# Designing a minibinder against a halobacterial DUF7437 protein

A binder at this site had to cover oily and aromatic side chains while accommodating the charged groups and exposed loop backbone beside them. The target was a DUF7437 domain-containing protein from Halobacteria, and the binder had 72 residues. All structures and outcomes here came from computation and remain unverified by experiment.

Target sequence: MAYAPPHTSSEAEEKREEFFTIHELLHRPELAVFYTDMLLNSPTTVGESVERVDLSSSAAHNYAKTLQQLGAAEQLDEKRNRAILWEATPVGGVWNGAEPIGPVMIAVYGAIELDEDIELFVERHGKAKLGSAIAQTVEYLRGNTSRRGAADALDVPAVEGIAITQALEKIVYLLKDRDPSIPASEFDVSLPDRALDEAPYMHE

Starting binder: DIFQEWFEKGLPVDFNEFMKKLRPLYEEERKKRGKDFSFKDYVDEQAEKHLPEEQRELFKMQVTLEYEIFYN

Backbone model:
Amino acid sequence: MAYAPPHTSSEAEEKREEFFTIHELLHRPELAVFYTDMLLNSPTTVGESVERVDLSSSAAHNYAKTLQQLGAAEQLDEKRNRAILWEATPVGGVWNGAEPIGPVMIAVYGAIELDEDIELFVERHGKAKLGSAIAQTVEYLRGNTSRRGAADALDVPAVEGIAITQALEKIVYLLKDRDPSIPASEFDVSLPDRALDEAPYMHE
Amino acid sequence: DIFQEWFEKGLPVDFNEFMKKLRPLYEEERKKRGKDFSFKDYVDEQAEKHLPEEQRELFKMQVTLEYEIFYN
């Protein structure tokens, strides 16, 4: 469908709220990490999340309420071990030909401080090149390029390009089925379950 | 003008080509206005100048967000 200007209705307000939610997640790394953990492990209790990520219990409870206020998470009518279960909602997508933004981007931004390869890449090349690194990692997983080809496209030394694609591929693979900004396409590369359990930002 | 096409058609047509045209116009205006004139300031002004009120906030948010992520 061609992009039509939104009416002055709830549709326009919903889109603005979604952009605001994305903005908050991309600018608050700890919130992004908490959101990503909840999205990957839904349904989960806040207590279970505290066991997986390096946050205090009070910070985690505050972030859960923040996500609820943003519309990015909700409480379920179920409990586990007497604690309320939560479920995160994927945000983002692709619209009017713009560069896509979604859970992968949010997770990568949250992981900058958790993964040495991502942190070093951002330090040397900037956050804007990180978006390109994500795109190349998606193409690698689709079988359209090699890790070395990705490094060449990023115009970075081969060692750095291989390191960043290895760090990002786990995040992309974990979230590919939950990210509306990743086009539905068959991925050529499968990661073993053990490699997925070792996702960089989840095991720092 | 690139904004008139957006106004008249509400186009999803090619946001990346729109951004490629917009950035040089911003840089020209920044030279006149000084270093403190941000891309967001420029986008806010152009939206108010060229777009109907109902399109302004969504346009400003999308353009600013995409710029920060992919062009900053």

The binder began with its fourth helix against the target's helical surface around Phe19, and its second helix beside the target's loop around Asn96. Each trial altered the best design so far, called the incumbent. Changes always name binder residues.

Trial 1. With Leu11Glu + Val13Ser + Tyr71Phe, predicted engagement with the target intensified, and this variant became the incumbent. In a binder loop, Leu11 had only grazed the target's Asn96, whereas Glu11 formed a salt bridge with the target's Lys15. Ser13 and Phe71 made marginal contacts, and binder Asn16 gained hydrogen bonding to the target's Gly97 backbone. The charge pair was a plausible cause, though this trial could not separate the changes.

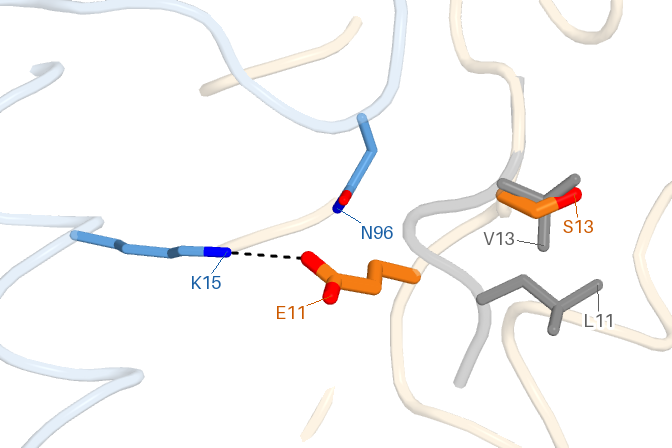
Leu11Glu + Val13Ser near target Lys15 and Asn96, with old side chains gray, new ones orange and target residues blue. In every panel, a dashed line is a polar contact in that particular model; the text counts only contacts that most of the models share.

Trial 2. Once Leu58Asp was made, the predicted interaction was severely undermined, and no reliable pose emerged. Leu58, in the fourth helix, had rested against the target's Lys15, Arg16 and Phe19. An acid might seem suited to basic neighbors, but lysine and arginine have long hydrocarbon stems, and those stems and the ring probably needed a nonpolar partner.

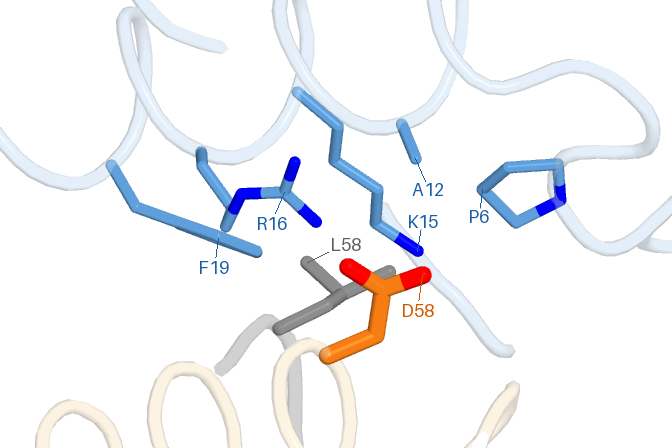
Leu58Asp beside target Lys15, Arg16 and Phe19.

Trial 3. The Glu11Leu variant was predicted to bind worse. The restored leucine lay against the target's Trp95 but gave up the salt bridge to Lys15. This isolated reversal suggested that Glu11 had contributed to the first gain, and that the nonpolar contact was a poor trade.

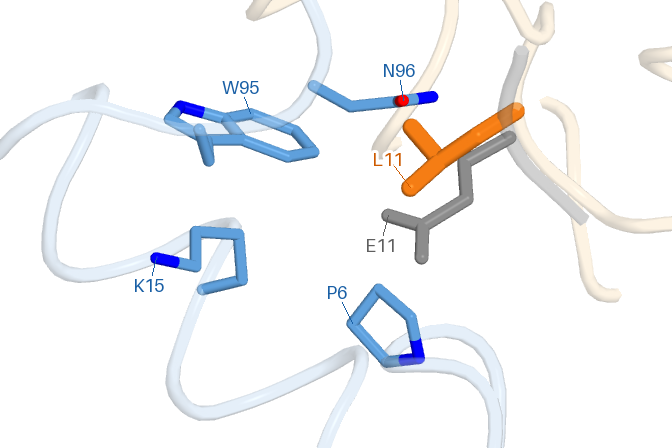
Glu11Leu with target Lys15, Trp95 and Asn96.

Trial 4. Glu11Ser + Glu57Asp + Met61Ser + Gln62Phe amounted to a major predicted setback, with no trustworthy pose. In the incumbent, Glu11 had paired with the target's Lys15, Glu57 had leaned on its Arg16, Met61 had covered its Phe19 and Phe20, and Gln62 had also met Phe19. Losing both a charge pair and nonpolar cover could have been costly, but no single change could be blamed.

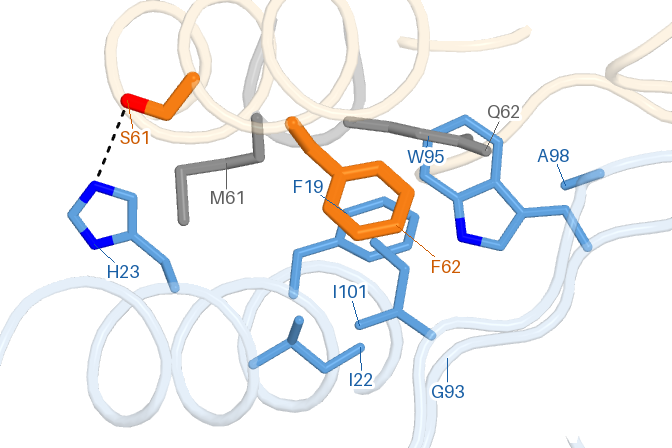
Gln62Phe + Met61Ser near target Phe19, His23 and Trp95.

Trial 5. When introduced together, Leu65Ser + Ile69Val + Phe70Leu greatly impaired predicted binding, and the model could not place the binder with confidence. These fourth-helix residues had covered a largely hydrophobic patch including the target's Phe19, Ile22, Leu26, Ile101 and Met105. Shrinking all three, and making one polar, probably left too little to cover it.

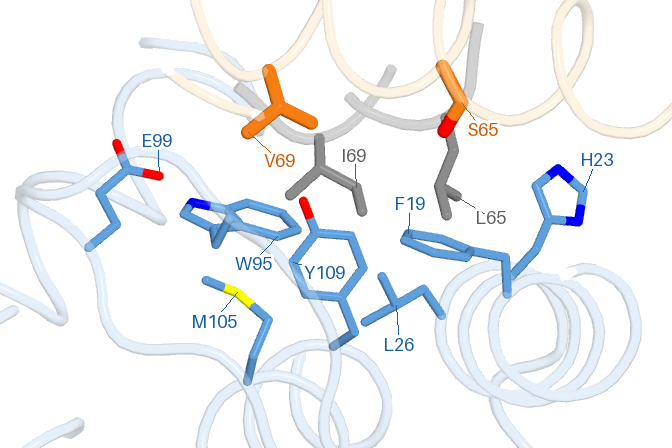
Leu65Ser + Ile69Val near target Phe19, His23, Leu26 and Met105.

Trial 6. For Glu68Pro, the predicted call was sharply reduced binding, without a dependable pose. Glu68 had merely brushed the target's His23 and His27, so lost contacts explained little. Proline lacks the backbone hydrogen that a helix uses for bonding, and it likely distorted the binding helix.

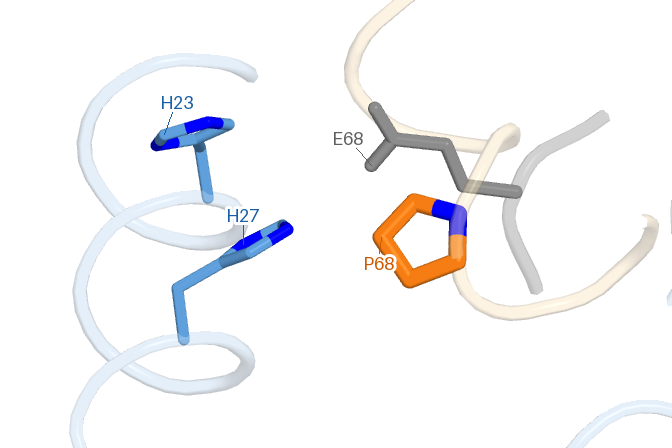
Glu68Pro opposite target His23 and His27.

Trial 7. The Glu66Tyr variant's engagement with the target likely intensified, making it the new incumbent. Glu66, in the fourth helix, had made only faint contacts, including one with the target's like-charged Glu99. Tyr66 settled against the target's Trp95, and the pose shifted. Binder Phe15 moved from the target's Ala98 to Trp95 and Asn96, and the backbone of binder Gln62 hydrogen-bonded to Trp95, although binder Asn16 let go of the target's Gly97. An aromatic partner for the tryptophan seemed to favor this arrangement.

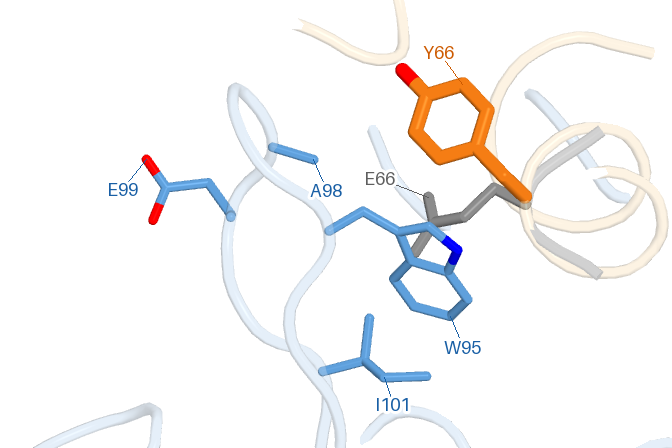
Glu66Tyr with target Trp95, Ala98, Glu99 and Ile101.

Trial 8. Once Glu11Gln was made, the modelled interaction was greatly weakened. Glu11 had held the target's Lys15 by a salt bridge and Asn96 by a hydrogen bond, while Gln11 kept no lasting contact. Glutamine has nearly the same shape but is neutral, which pointed to the charge as the useful feature.

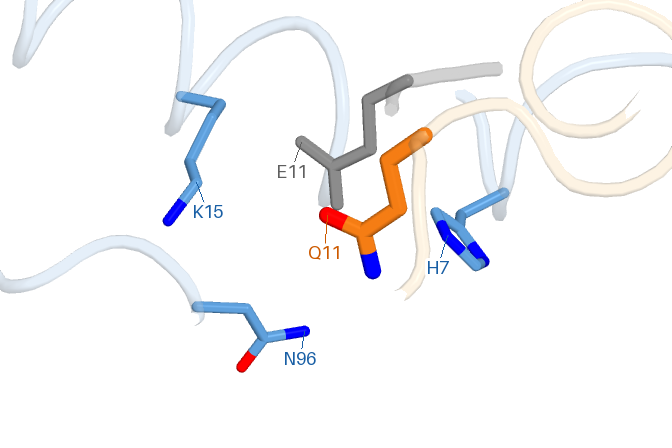
Glu11Gln near target His7, Lys15 and Asn96.

Trial 9. The Met61Leu variant was predicted to bind far better and became the incumbent. Leu61 kept methionine's contacts with the target's Phe19 and Phe20 and added His23, while binder Glu57 came to rest on the target's Arg16. Branched and less flexible, leucine may have fitted these rings more snugly, with less freedom to lose on binding.

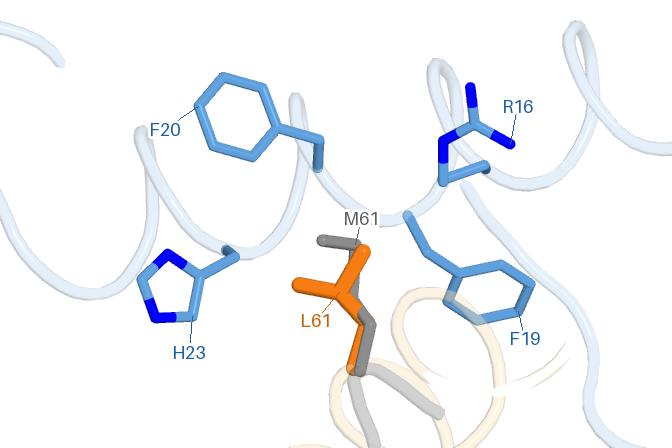
Met61Leu among target Arg16, Phe19, Phe20 and His23.

Trial 10. Ser13Ala + Asp14Asn + Leu51Phe + Tyr66Gln proved a large setback in the prediction. Ala13 gained a backbone hydrogen bond to the target's Asn96, Asn14 stayed peripheral, and Phe51 had no stable contact. Gln66 lost tyrosine's hold on the target's Trp95, and binder Gln62 lost its bond there too. This looked like an undoing of trial 7, although the other changes may have contributed.

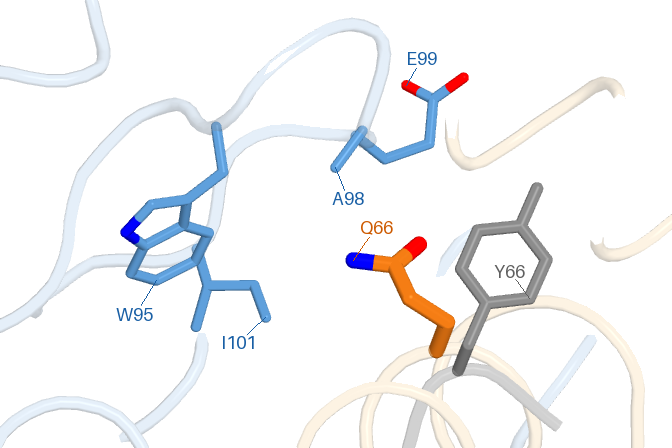
Tyr66Gln near target Trp95, Ala98, Glu99 and Ile101.

Trial 11. When introduced into the binder, Lys9Asn + Lys40Glu + Leu65Val + Phe70Gln improved predicted binding, and all four were carried forward. Positions 9 and 40 had no steady target contact before or after. Val65 retained the target's Phe19, His23 and Trp95 but lost Ile22, and Gln70 gave up phenylalanine's contact with Trp95. Binder Glu11 and Asn16 gained hydrogen bonds to the target's backbone at Asn96 and Gly97, respectively. Smaller side chains may have let the binder settle differently, but the contacts did not clearly explain the gain.

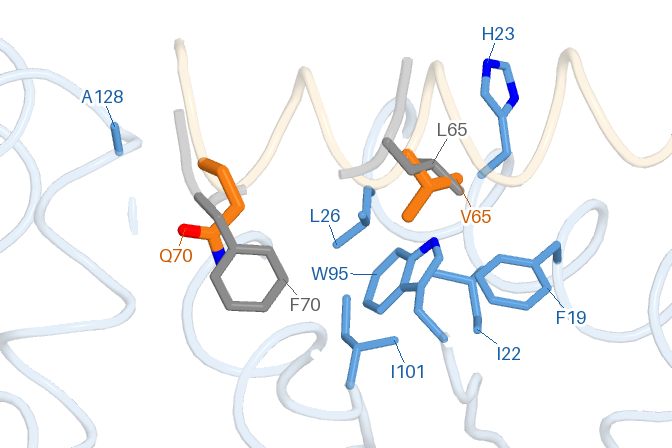
Leu65Val + Phe70Gln with target Phe19, His23, Trp95 and Ala128.

Trial 12. The predicted call on Glu8Gln + Glu11Ile + Thr64Ile + Phe71Tyr was much weaker binding. Positions 8, 64 and 71 had little or no contact either way. Ile11 lost the bonds to the target's Lys15 and Asn96, making it the likeliest cause, in keeping with trials 3 and 8. Binder Ile69 also slipped off the target's Tyr109.

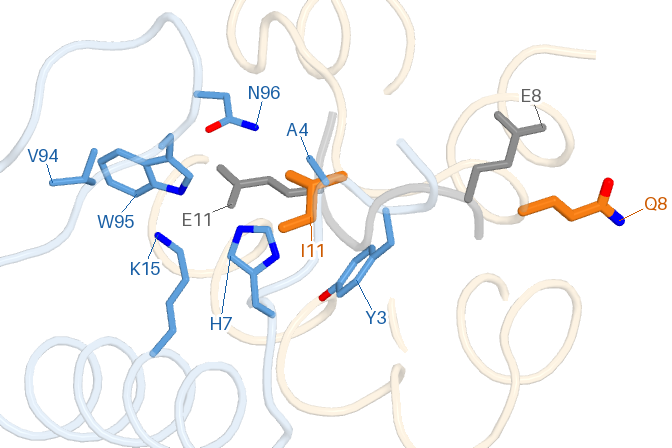
Glu11Ile + Glu8Gln near target Tyr3, Lys15 and Asn96.

Trial 13. The Glu68His variant's engagement with the target likely faded. By now Glu68 lay against the target's His27 and Tyr109, with a backbone hydrogen bond to Tyr109 and a salt bridge to Lys127. His68 added contact with the target's Leu26 but lost both polar links, apparently a poor exchange.

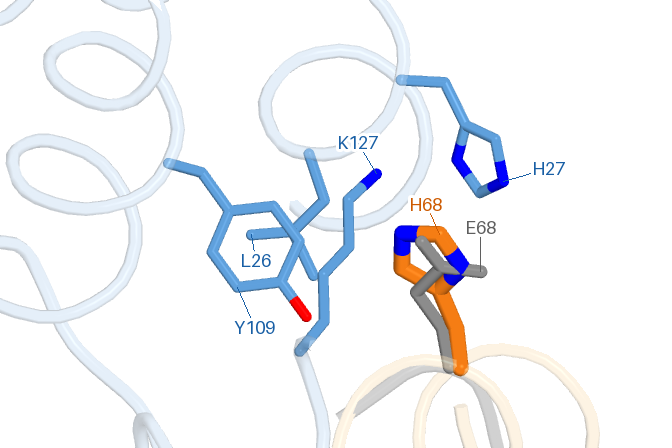
Glu68His among target Leu26, His27, Tyr109 and Lys127.

Trial 14. Once Gly10Leu was made, the computed interaction was badly undermined. Gly10 had made no regular target contact, whereas Leu10 reached the target's His7, Ala12 and Lys15. However, neighboring Glu11 lost its packing and backbone bond with the target's Asn96, gaining a different hydrogen bond to that residue. Glycine may have allowed a loop shape that leucine could not, a cost that added contacts did not repay.

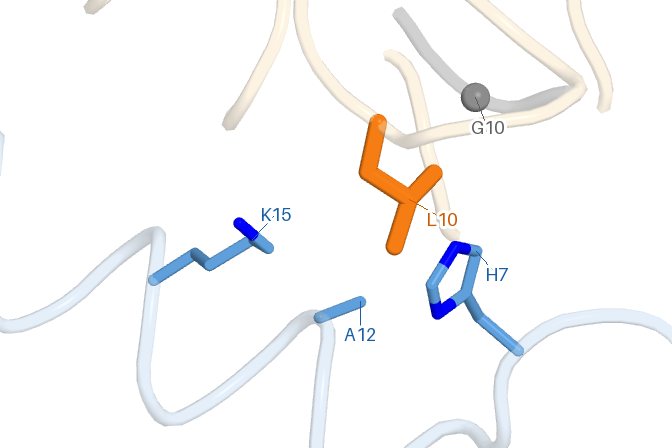
Gly10Leu beside target His7, Ala12 and Lys15.

Trial 15. The Val65Tyr variant was expected to bind far worse and yielded no convincing pose. Val65 had sat among the target's Phe19, His23 and Trp95. That space had accepted leucine and valine, but a rigid tyrosine ring was probably too large.

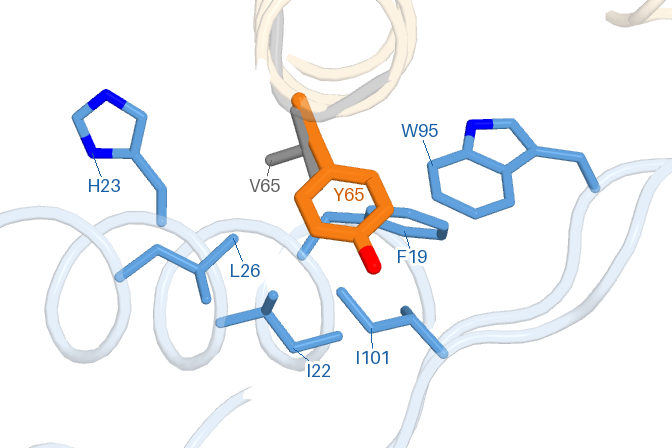
Val65Tyr laid onto the incumbent's pose, among target Phe19, Ile22, His23 and Trp95.

Trial 16. In summary, Glu8Ile + Glu11Tyr + Pro12His + Asn72Glu was a severe predicted setback. Ile8 and Tyr11 held no persistent contact, so the salt bridge to the target's Lys15 vanished. His12 lost proline's backbone hydrogen bond to the target's Asn96, while Glu72 preserved the backbone bond to its Lys127. Binder Phe15 also left the target's Trp95. Disruption of the binder loop seemed likely, though individual effects were unresolved.

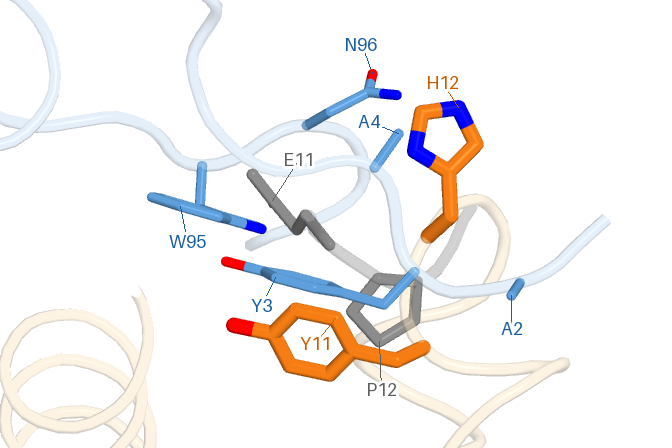
Glu11Tyr + Pro12His near target Tyr3, Trp95 and Asn96.

Trial 17. When introduced alone, Glu57Asp had essentially no effect on predicted binding, and the incumbent stayed. Both acids rested against the target's Arg16, so length seemed to matter little here. This change was therefore unlikely to explain trial 4 by itself.

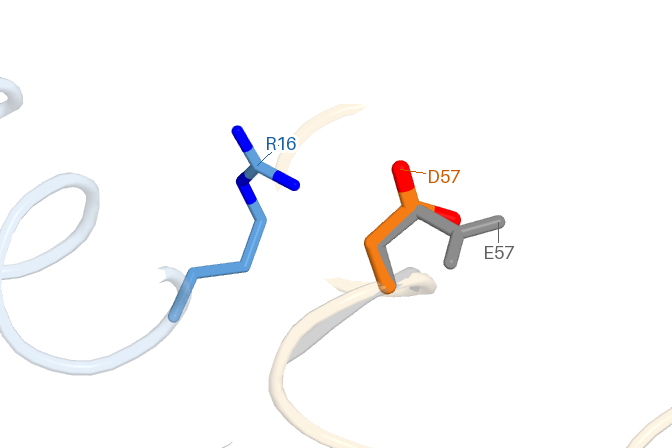
Glu57Asp beside target Arg16.

The best design came from trial 11, with a confidently modelled interface and far better predicted binding than the start. It carried Lys9Asn + Leu11Glu + Val13Ser + Lys40Glu + Met61Leu + Leu65Val + Glu66Tyr + Phe70Gln + Tyr71Phe.

Final binder: DIFQEWFENGEPSDFNEFMKKLRPLYEEERKKRGKDFSFEDYVDEQAEKHLPEEQRELFKLQVTVYYEIQFN

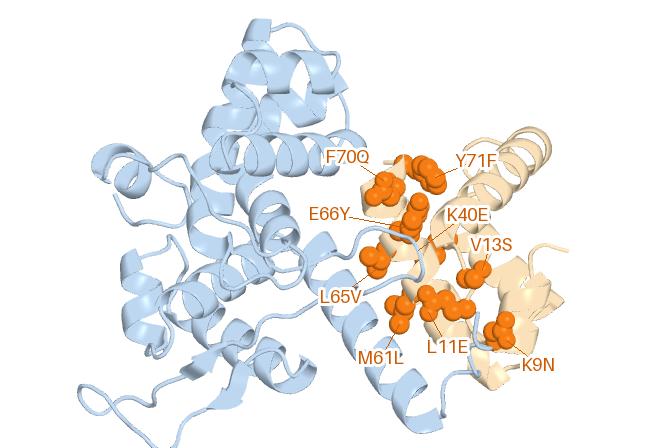
The final complex, with the target pale blue, the binder pale orange and side chains that differ from the start as orange spheres.

The predictions favored a nonpolar center on the binder's fourth helix. Leu58 covered the target's Lys15 and Arg16, while Leu61 and a modest aliphatic residue at 65 met its Phe19 and His23. Tyr66 suited the target's Trp95, which binder Phe15, Gln62 and Ile69 also touched. On either side, the predictions favored glutamates, Glu11 for the target's Lys15 and Glu68 for its Lys127, along with backbone hydrogen bonds to the target's loop at Asn96 and Gly97. Position 57 accepted either acid. They disfavored an uncharged residue at 11, aspartate at 58, a bulky ring at 65, proline or histidine at 68, and leucine in place of Gly10.